The surface this binder covers is a mostly helical face of a DUF2384 domain-containing protein from Sphingomonas, together with a loop near the start of the target chain. The binder is an 84-residue helical miniprotein.

Target sequence: MAPATGKPMAGKRFSRFKPAMPREEAARQGVIAGAAWSVFQDRDAVMAFLNTHRDDLGGRPLDIAIASDDGLRTVRDVLATLPV

Starting binder: MDDDTDDIDDIIQVIIVAVREVVEDLRDSGDNDIQTILEIVTLLVELMVTRIIERTGDLDPEEKSEIARYVYFAGIEEILELLK

Here is the predicted structure of the unmutated complex.
């Protein structure tokens, strides 16, 4: 049983956004976050890479990676070419 | 009150799927360092909260902060369960 809330509008606000992503996109997000971490070993660098638009990808690496298996592979290839 | 928690539960499930992928990959490589796992989880939570807030652009800053804190805390609890 969920505990009683002190904010009667919380459910109304949260119900306005649909599920954030399909489970397949969530899995790809986990994969790409781990891959980026293994390259950068730095939280701020990972966040910057994944959320910064790249012309060679046509979007933010995170968005590209979670959208499809092909997108995930492309972003992983980009990560593999980055300076260590 | 199931309607109120459905979107939040979906967000948490997306985080759990992403985290599970990272944890499984680290365990396959023999790296069970809990600090590394928590850092990757923290960045996954931040990535997912940012995307959710972008999709729910009509929330005010206080509501966005409440969502971020709730998702972050719930994500950490689930990761600690996975590591038992």
């Amino acid at each position: 049983m969920a505990p009683a809330t002190g904010k009667p509008m919380a459910g109304k606000r949260f119900s306005r956004f649909k599920p954030a992503m399909p489970r397949e996109e969530a899995a790809r997000q986990g994969v790409i976050a781990g891959a980026a971490w293994s390259v950068f070993q730095d939280r701020d660098a990972v966040m910057a890479f994944l959320n910064t638009h790249r012309d060679d990808l046509g979007g933010r690496p995170l968005d590209i990676a979670i959208a499809s298996d092909d997108g995930l592979r492309t972003v992983r290839d980009v990560l593999a070419t980055l300076p260590v | 009150m199931d309607d109120d928690t459905d979107d939040i539960d979906d967000i948490i499930q997306v985080i759990i799927v992403a985290v599970r992928e990272v944890v499984e990959d680290l365990r396959d490589s023999g790296d069970n360092d809990i600090q590394t796992i928590l850092e990757i989880v923290t960045l996954l939570v931040e990535l997912m909260v940012t995307r959710i807030i972008e999709r729910t652009g009509d929330l005010d800053p206080e509501e966005k902060s409440e969502i971020a804190r709730y998702v972050y805390f719930a994500g950490i609890e689930e990761i600690l369960e996975l590591l038992k």

Every structure and every verdict on binding here is computed, and none has been measured. Each mutant is built on the current lead and compared with it. At first that is the starting design, which the modelling cannot place on the target with confidence.

The first mutant combines Asp10→Ala in binder helix 1 with Leu59→His in a loop, and its predicted binding is essentially unchanged. It sheds a negative charge and makes a hydrophobic position more polar, but still has no reliable placement. The starting design is kept.

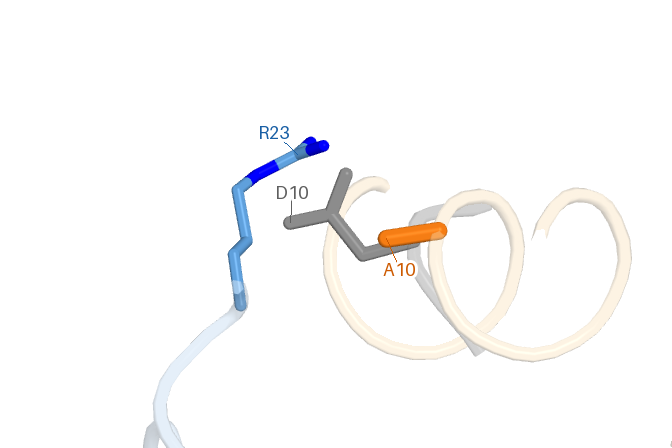
Asp10→Ala near target Arg23, with the old binder superposed on the new pose; in close-ups the old side chain is gray, the new one orange and target residues blue. Each close-up shows one of several predicted models, with close polar atoms joined by dashes; some don't hold up in repeat predictions, and the text doesn't count them.

With Arg51→Leu and Glu54→Lys, both in helix 2, the binder is predicted to bind more weakly. One charge is removed and another reversed about a turn away. Neither design docks convincingly, so the loss cannot be traced to particular contacts.

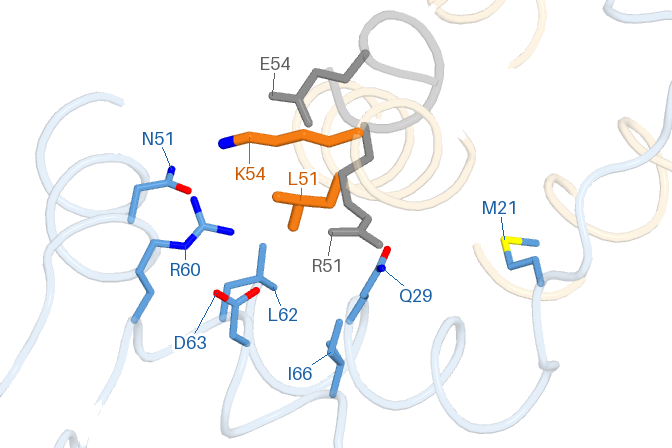
Arg51→Leu and Glu54→Lys among target residues including Met21, Arg60, Asp63 and Ile66.

Leu47→Phe in helix 2 and Glu63→Ser in helix 3 also weaken predicted binding. The first adds a bulky ring and the second trades an acid for a small hydroxyl, but there is no trustworthy interface in which to judge either.

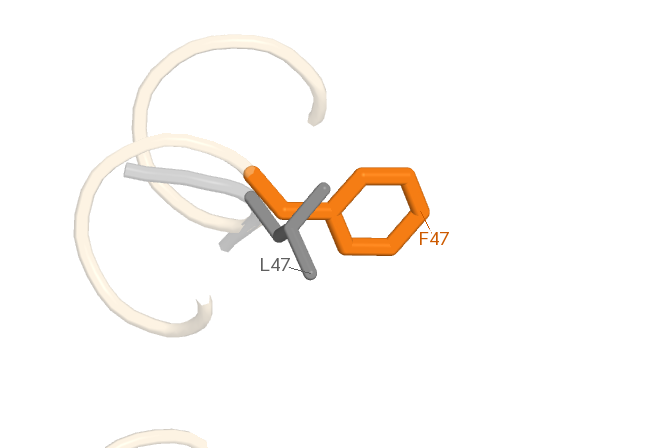
Leu47→Phe, with the old binder superposed on the new pose and no target residue near enough to draw.

A mutant carrying Asp4→Thr near the binder's N-terminus and Ile52→Val in helix 2 is predicted to bind more weakly. It loses a charge and a little hydrophobic bulk, and its position on the target remains uncertain.

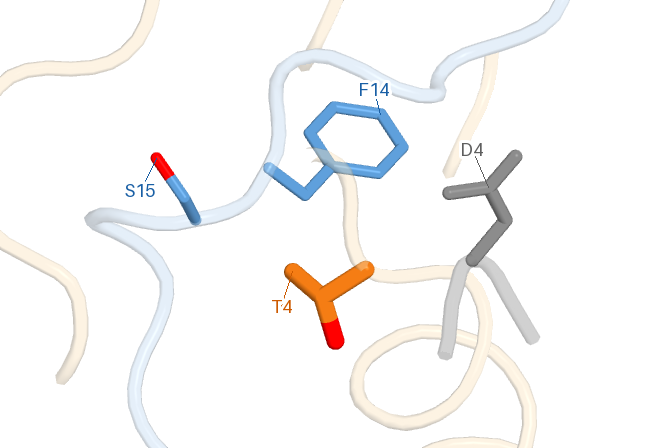
Asp4→Thr beside target Phe14 and Ser15, with the old binder superposed on the new pose.

Asp10→Asn, Leu47→Phe and Arg51→Pro come together, and predicted binding falls. Proline lacks the backbone amide hydrogen that a helix uses, so it may disturb helix 2. That is an inference from chemistry alone, with no dependable contacts to check it against.

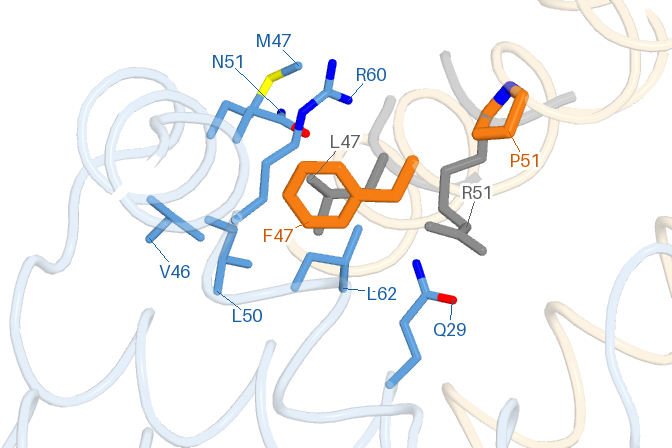
Leu47→Phe and Arg51→Pro with target residues including Gln29, Met47, Leu50 and Leu62.

Val17→Ala in helix 1, paired with Leu59→Gln, is predicted to bind about as well as the current lead. Both replacements reduce hydrophobic surface. Since the binder still has no defined seat, this says little about what either position would need in a formed interface, and neither is kept.

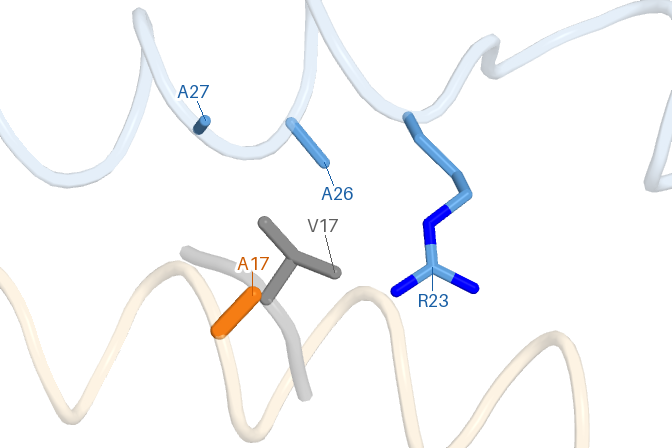
Val17→Ala near target Arg23, Ala26 and Ala27.

Weaker binding is predicted for Ala18→Leu with Arg51→Asp. A small helix 1 side chain grows and a helix 2 charge is reversed, again without a reliable complex. Leucine, proline and aspartate at binder position 51 have now each appeared in a weaker mutant, though always in company.

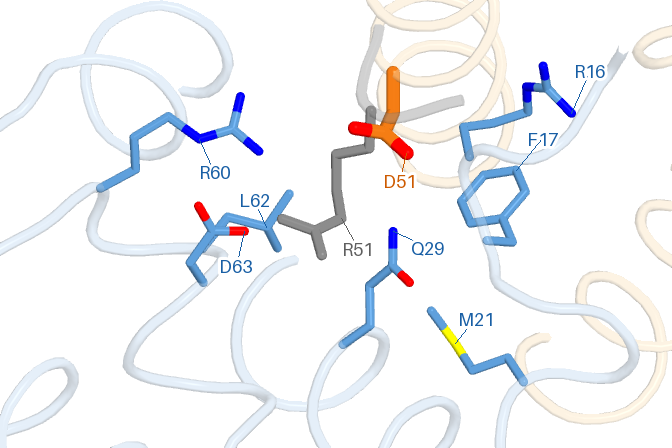
Arg51→Asp amid target residues including Met21, Gln29, Arg60 and Asp63.

The adjacent replacements Glu46→Gln and Leu47→Phe give a binder predicted to bind more weakly. No firm contacts explain it. Phenylalanine at binder position 47 has accompanied a loss each time, which suggests that the ring is unwelcome without isolating its effect.

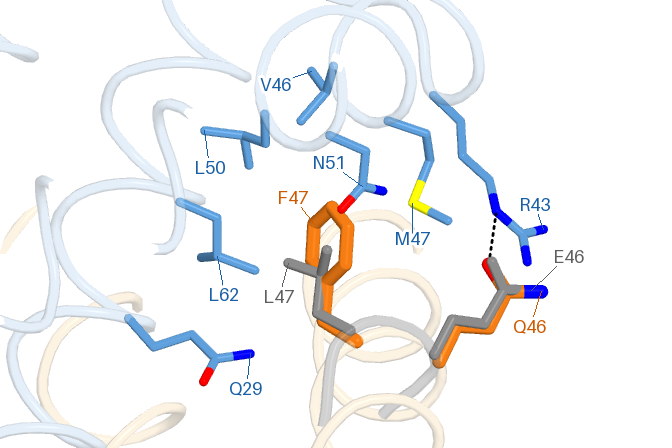
Leu47→Phe and Glu46→Gln with target residues including Gln29, Arg43, Val46 and Met47.

Asp25→Glu in helix 1 and Asp31→Val in the following loop yield a mutant predicted to bind more tightly, and it becomes the current lead. The binder now has a well-defined position. Its Glu25 lies against target Val31 and Gly34 and forms a salt bridge with target Arg76, plausibly because glutamate reaches one methylene farther than aspartate. The binder's own Val31 makes no consistent contact, but removing a charge from so acidic a protein might help indirectly, so the credit belongs to the pair.

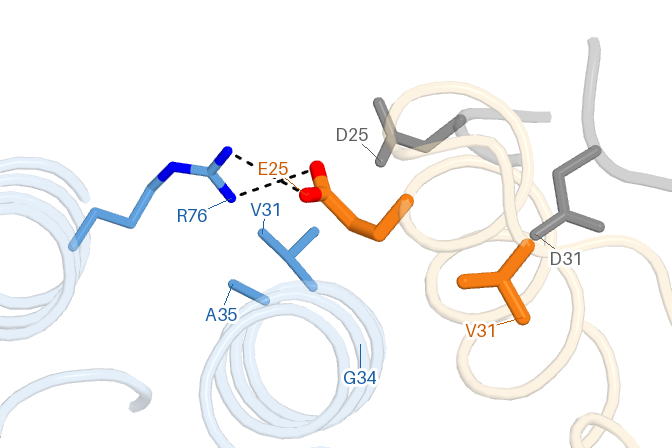
Asp25→Glu and Asp31→Val with target Val31, Gly34, Ala35 and Arg76.

On this background, Asp7→Glu, Leu44→Glu and Thr56→Ala weaken predicted binding. In the current lead, Asp7 rests against target Phe14 and Ser15 and pairs with target Lys18, Leu44 grazes target Gln29, Gly30 and Ala33, and Thr56 meets target Phe17. The mutant loses its defined placement. Putting a carboxylate beside the target's glycine and alanine, which cannot compensate its charge, may be costly, although either of the other replacements could contribute.

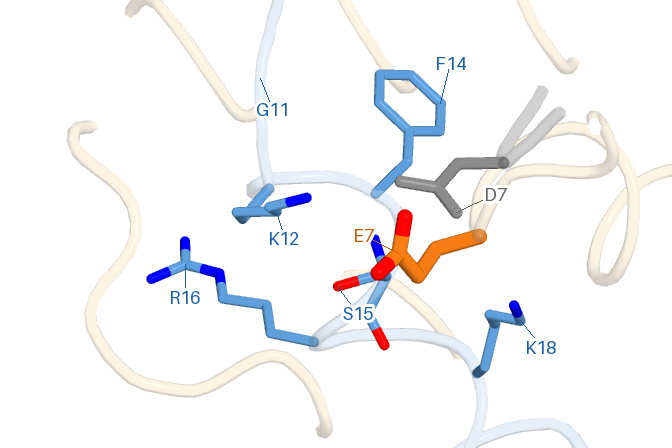
Asp7→Glu near target residues including Phe14, Ser15 and Lys18, with the mutant superposed on the earlier pose.

The mutant with Val14→Arg and Leu59→Met is predicted to bind far more weakly. Binder Val14 normally touches target Met21, and binder Leu59 touches target Phe17; after the change, the complex is no longer reliably modelled. Methionine is a fairly conservative substitute for leucine, so suspicion falls on the arginine, which brings a long, charged side chain to a hydrophobic contact near target Arg23.

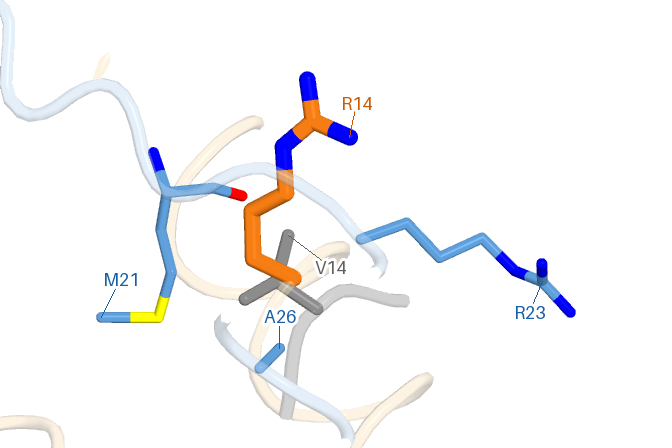
Val14→Arg beside target Met21, Arg23 and Ala26.

Leu43→Val with Glu54→Gln produces a large drop in predicted binding. In the current lead, Leu43 nestles against target Arg43, Val46 and Met47, while Glu54 forms a salt bridge with target Arg60, despite lying near the like charge of target Asp63. Valine is shorter and less suited to a helix, and glutamine cannot form an ion pair. Either change could help explain why the mutant has no settled position.

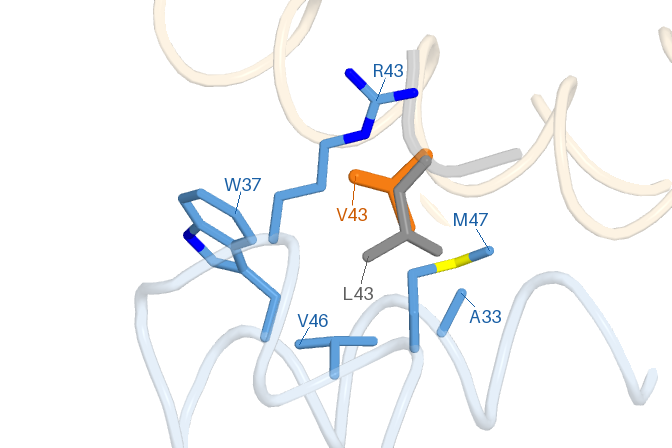
Leu43→Val among target Ala33, Trp37, Arg43, Val46 and Met47.

With Val17→Glu and Thr50→Asn, the binder is predicted to bind more tightly, and both are carried forward. Where Val17 lay against target Arg23 and Ala27, Glu17 makes a salt bridge with that arginine. Asn50 just brushes target Met47, whereas the threonine had no lasting contact. The binder also shifts: its Ile8 reaches target Phe17, its Ile11 meets target Pro19, and its Thr42 hydrogen-bonds to target Arg43. In exchange, binder Asp7 leaves target Phe14 and binder Glu21 leaves target Ala27 and Gly30. The gain may reflect the ion pair, the repositioning or both.

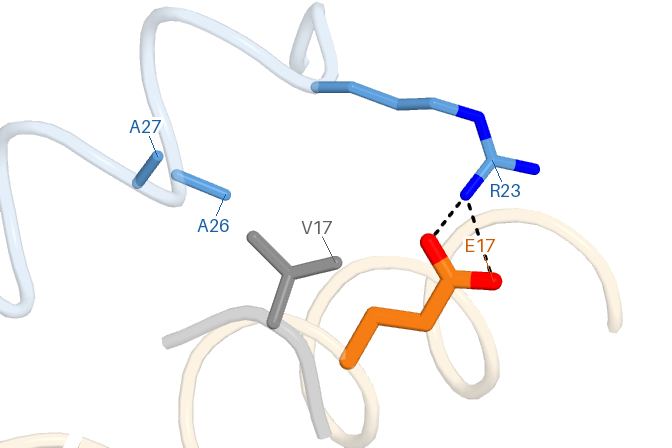
Val17→Glu with target Arg23, Ala26 and Ala27.

Predicted binding weakens with Leu26→Met and Thr56→Lys. Binder position 26 has no consistent partner here with either side chain. Lys56 gives up the threonine's contact with target Phe17, and the recently gained contacts with target Pro19 and Arg43, from binder Ile11 and Thr42, disappear too. The lysine looks the likelier cause, perhaps because a compact, neutral side chain sits more easily against that ring.

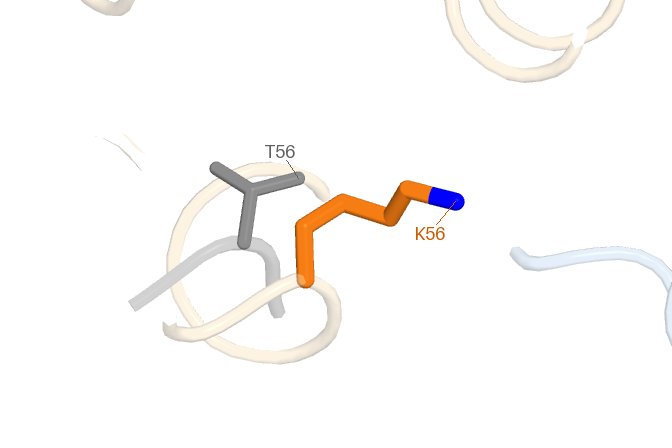
Thr56→Lys, with the old binder superposed on the new pose and no target residue within drawing range.

Val14→Leu and Ala in place of Val22 (Val22→Ala), both in helix 1, tighten predicted binding and give the next current lead. Val14 was by now touching only target Arg23, whereas Leu14 spans target Met21, Arg23 and Ala26. Unlike the arginine tried there, leucine adds reach while staying nonpolar. Ala22 keeps the contact with target Gly30 using less bulk, which may let the helices settle together. Binder Glu17 gains target Ala27, and binder Glu21 recovers target Ala27 and Gly30, although binder Ile8, Ala18 and Leu44 lose their respective contacts with target Phe17, Ala26 and Gly30.

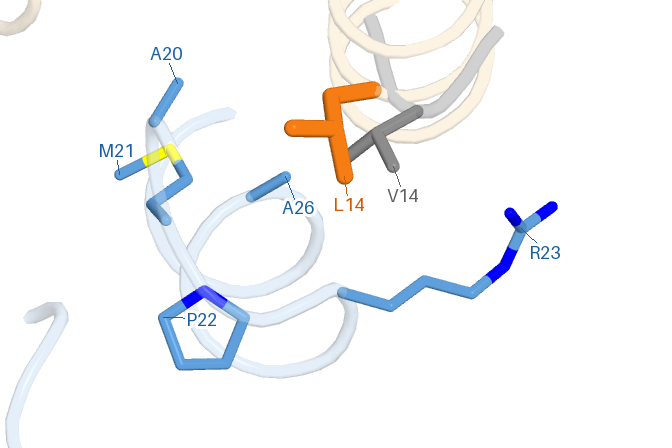
Val14→Leu beside target Ala20, Met21, Pro22, Arg23 and Ala26.

Glu17→Thr, Leu26→Met and Thr36→Lys make a mutant predicted to bind more tightly, and all three are kept. Thr17 gives up the salt bridge but stays against target Arg23 and Ala27. Binder position 26 now meets target Gly34 and Trp37 as either leucine or methionine, and position 36 touches the same tryptophan before and after. Flexible methionine and the long stem of lysine may fit the indole better, though the largely unchanged partners do not explain the gain. Nearby, target Ser38 exchanges a hydrogen bond from binder Ser29 for contact with binder Val31, while binder Glu54 comes close to the like charge of target Asp63.

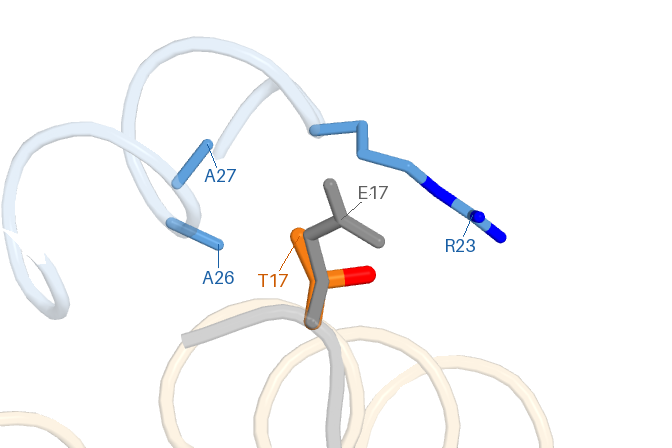
Glu17→Thr with target Arg23, Ala26 and Ala27.

Glu39→Lys together with Arg51→Thr is predicted to bind much more weakly. Lys39 still lies against target Trp37, but Thr51 reaches only target Met21, where arginine also reached target Ile66. Binder Thr17 and Val31 lose target Arg23 and Ser38, respectively, and binder Leu47 trades its packing against target Gln29 for a backbone hydrogen bond. A need for arginine's length would fit every replacement tried at position 51, though the charge reversal at 39 may share the blame.

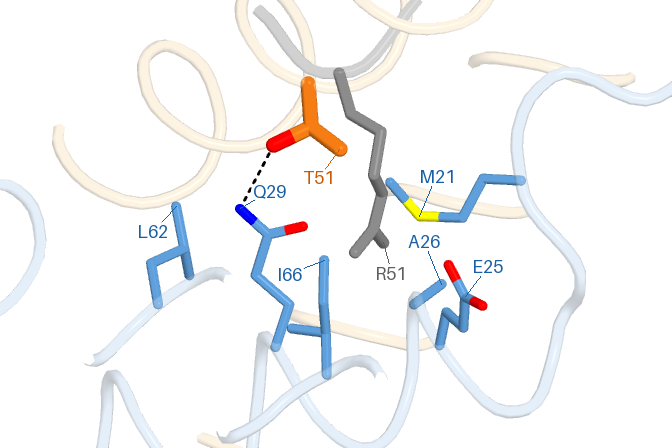
Arg51→Thr among target residues including Met21, Gln29, Leu62 and Ile66.

For Thr17→Glu, Gln35→Glu and Glu39→Lys, the prediction is weaker binding. Glu17 restores the salt bridge with target Arg23 and still touches target Ala27. Binder position 35 has no steady partner either way, Lys39 stays on target Trp37, and binder Val31 again loses target Ser38. Lys39 is common to this mutant and the previous one, making it a reasonable suspect, and the restored ion pair is not enough to carry the combination.

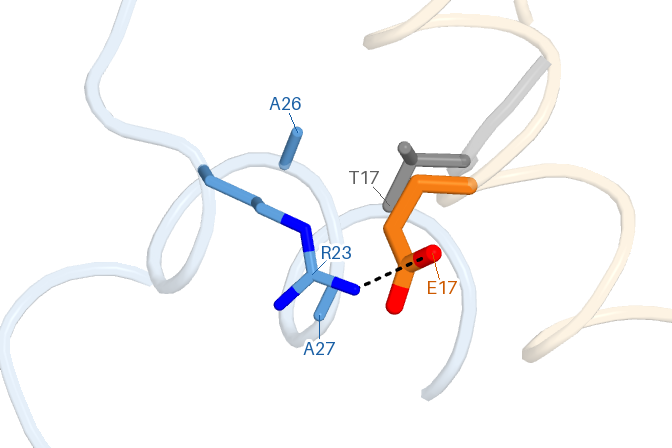
Thr17→Glu with target Arg23, Ala26 and Ala27.

The best design overall is therefore the one completed by Glu17→Thr, Leu26→Met and Thr36→Lys. Relative to the start it carries Val14→Leu, Val17→Thr, Val22→Ala, Asp25→Glu, Leu26→Met, Asp31→Val, Thr36→Lys and Thr50→Asn. It is predicted to bind far more tightly, with a confidently modelled interface.

Final binder: MDDDTDDIDDIIQLIITAVREAVEEMRDSGVNDIQKILEIVTLLVELMVNRIIERTGDLDPEEKSEIARYVYFAGIEEILELLK

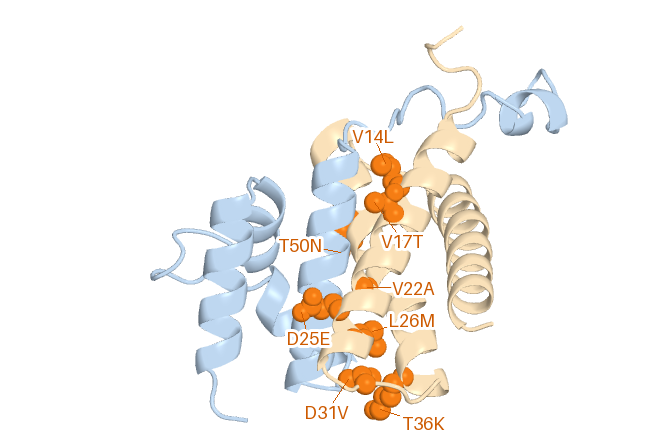
The whole final complex, with the target pale blue, the binder pale orange and side chains that differ from the start as orange spheres.

The predictions favor a binder that lays mostly nonpolar surface along the target's helix from Arg23 to Ser38. On binder helix 1, that means leucine at 14 against target Met21 and Ala26, a small residue at 22 over target Gly30, and glutamate at 25 reaching target Arg76. Threonine serves at binder position 17, where a salt bridge appears dispensable. Binder Met26, Lys36, Glu39 and Ile40 gather around target Trp37. Farther along helix 2, the favored pattern keeps leucines at 43 and 47 against target Met47, a long arginine at 51 spanning target Met21 and Ile66, and glutamates at 46 and 54 paired with target Arg43 and Arg60. In the target's loop, Phe14 and Phe17 are covered by binder residues including Ile8, Ile52, Thr56, Leu59 and Ile67, while binder Asp3 and Glu66 pair with target Lys18 and Arg13.

The predictions argue against arginine at binder position 14, glutamate at 44, lysine at 39 or 56, phenylalanine at 47, shorter side chains at 43 or 51, and loss of the acid at 54. Because every replacement came with at least one other, these preferences are inferences from combinations, best supported where the same position recurs with the same outcome.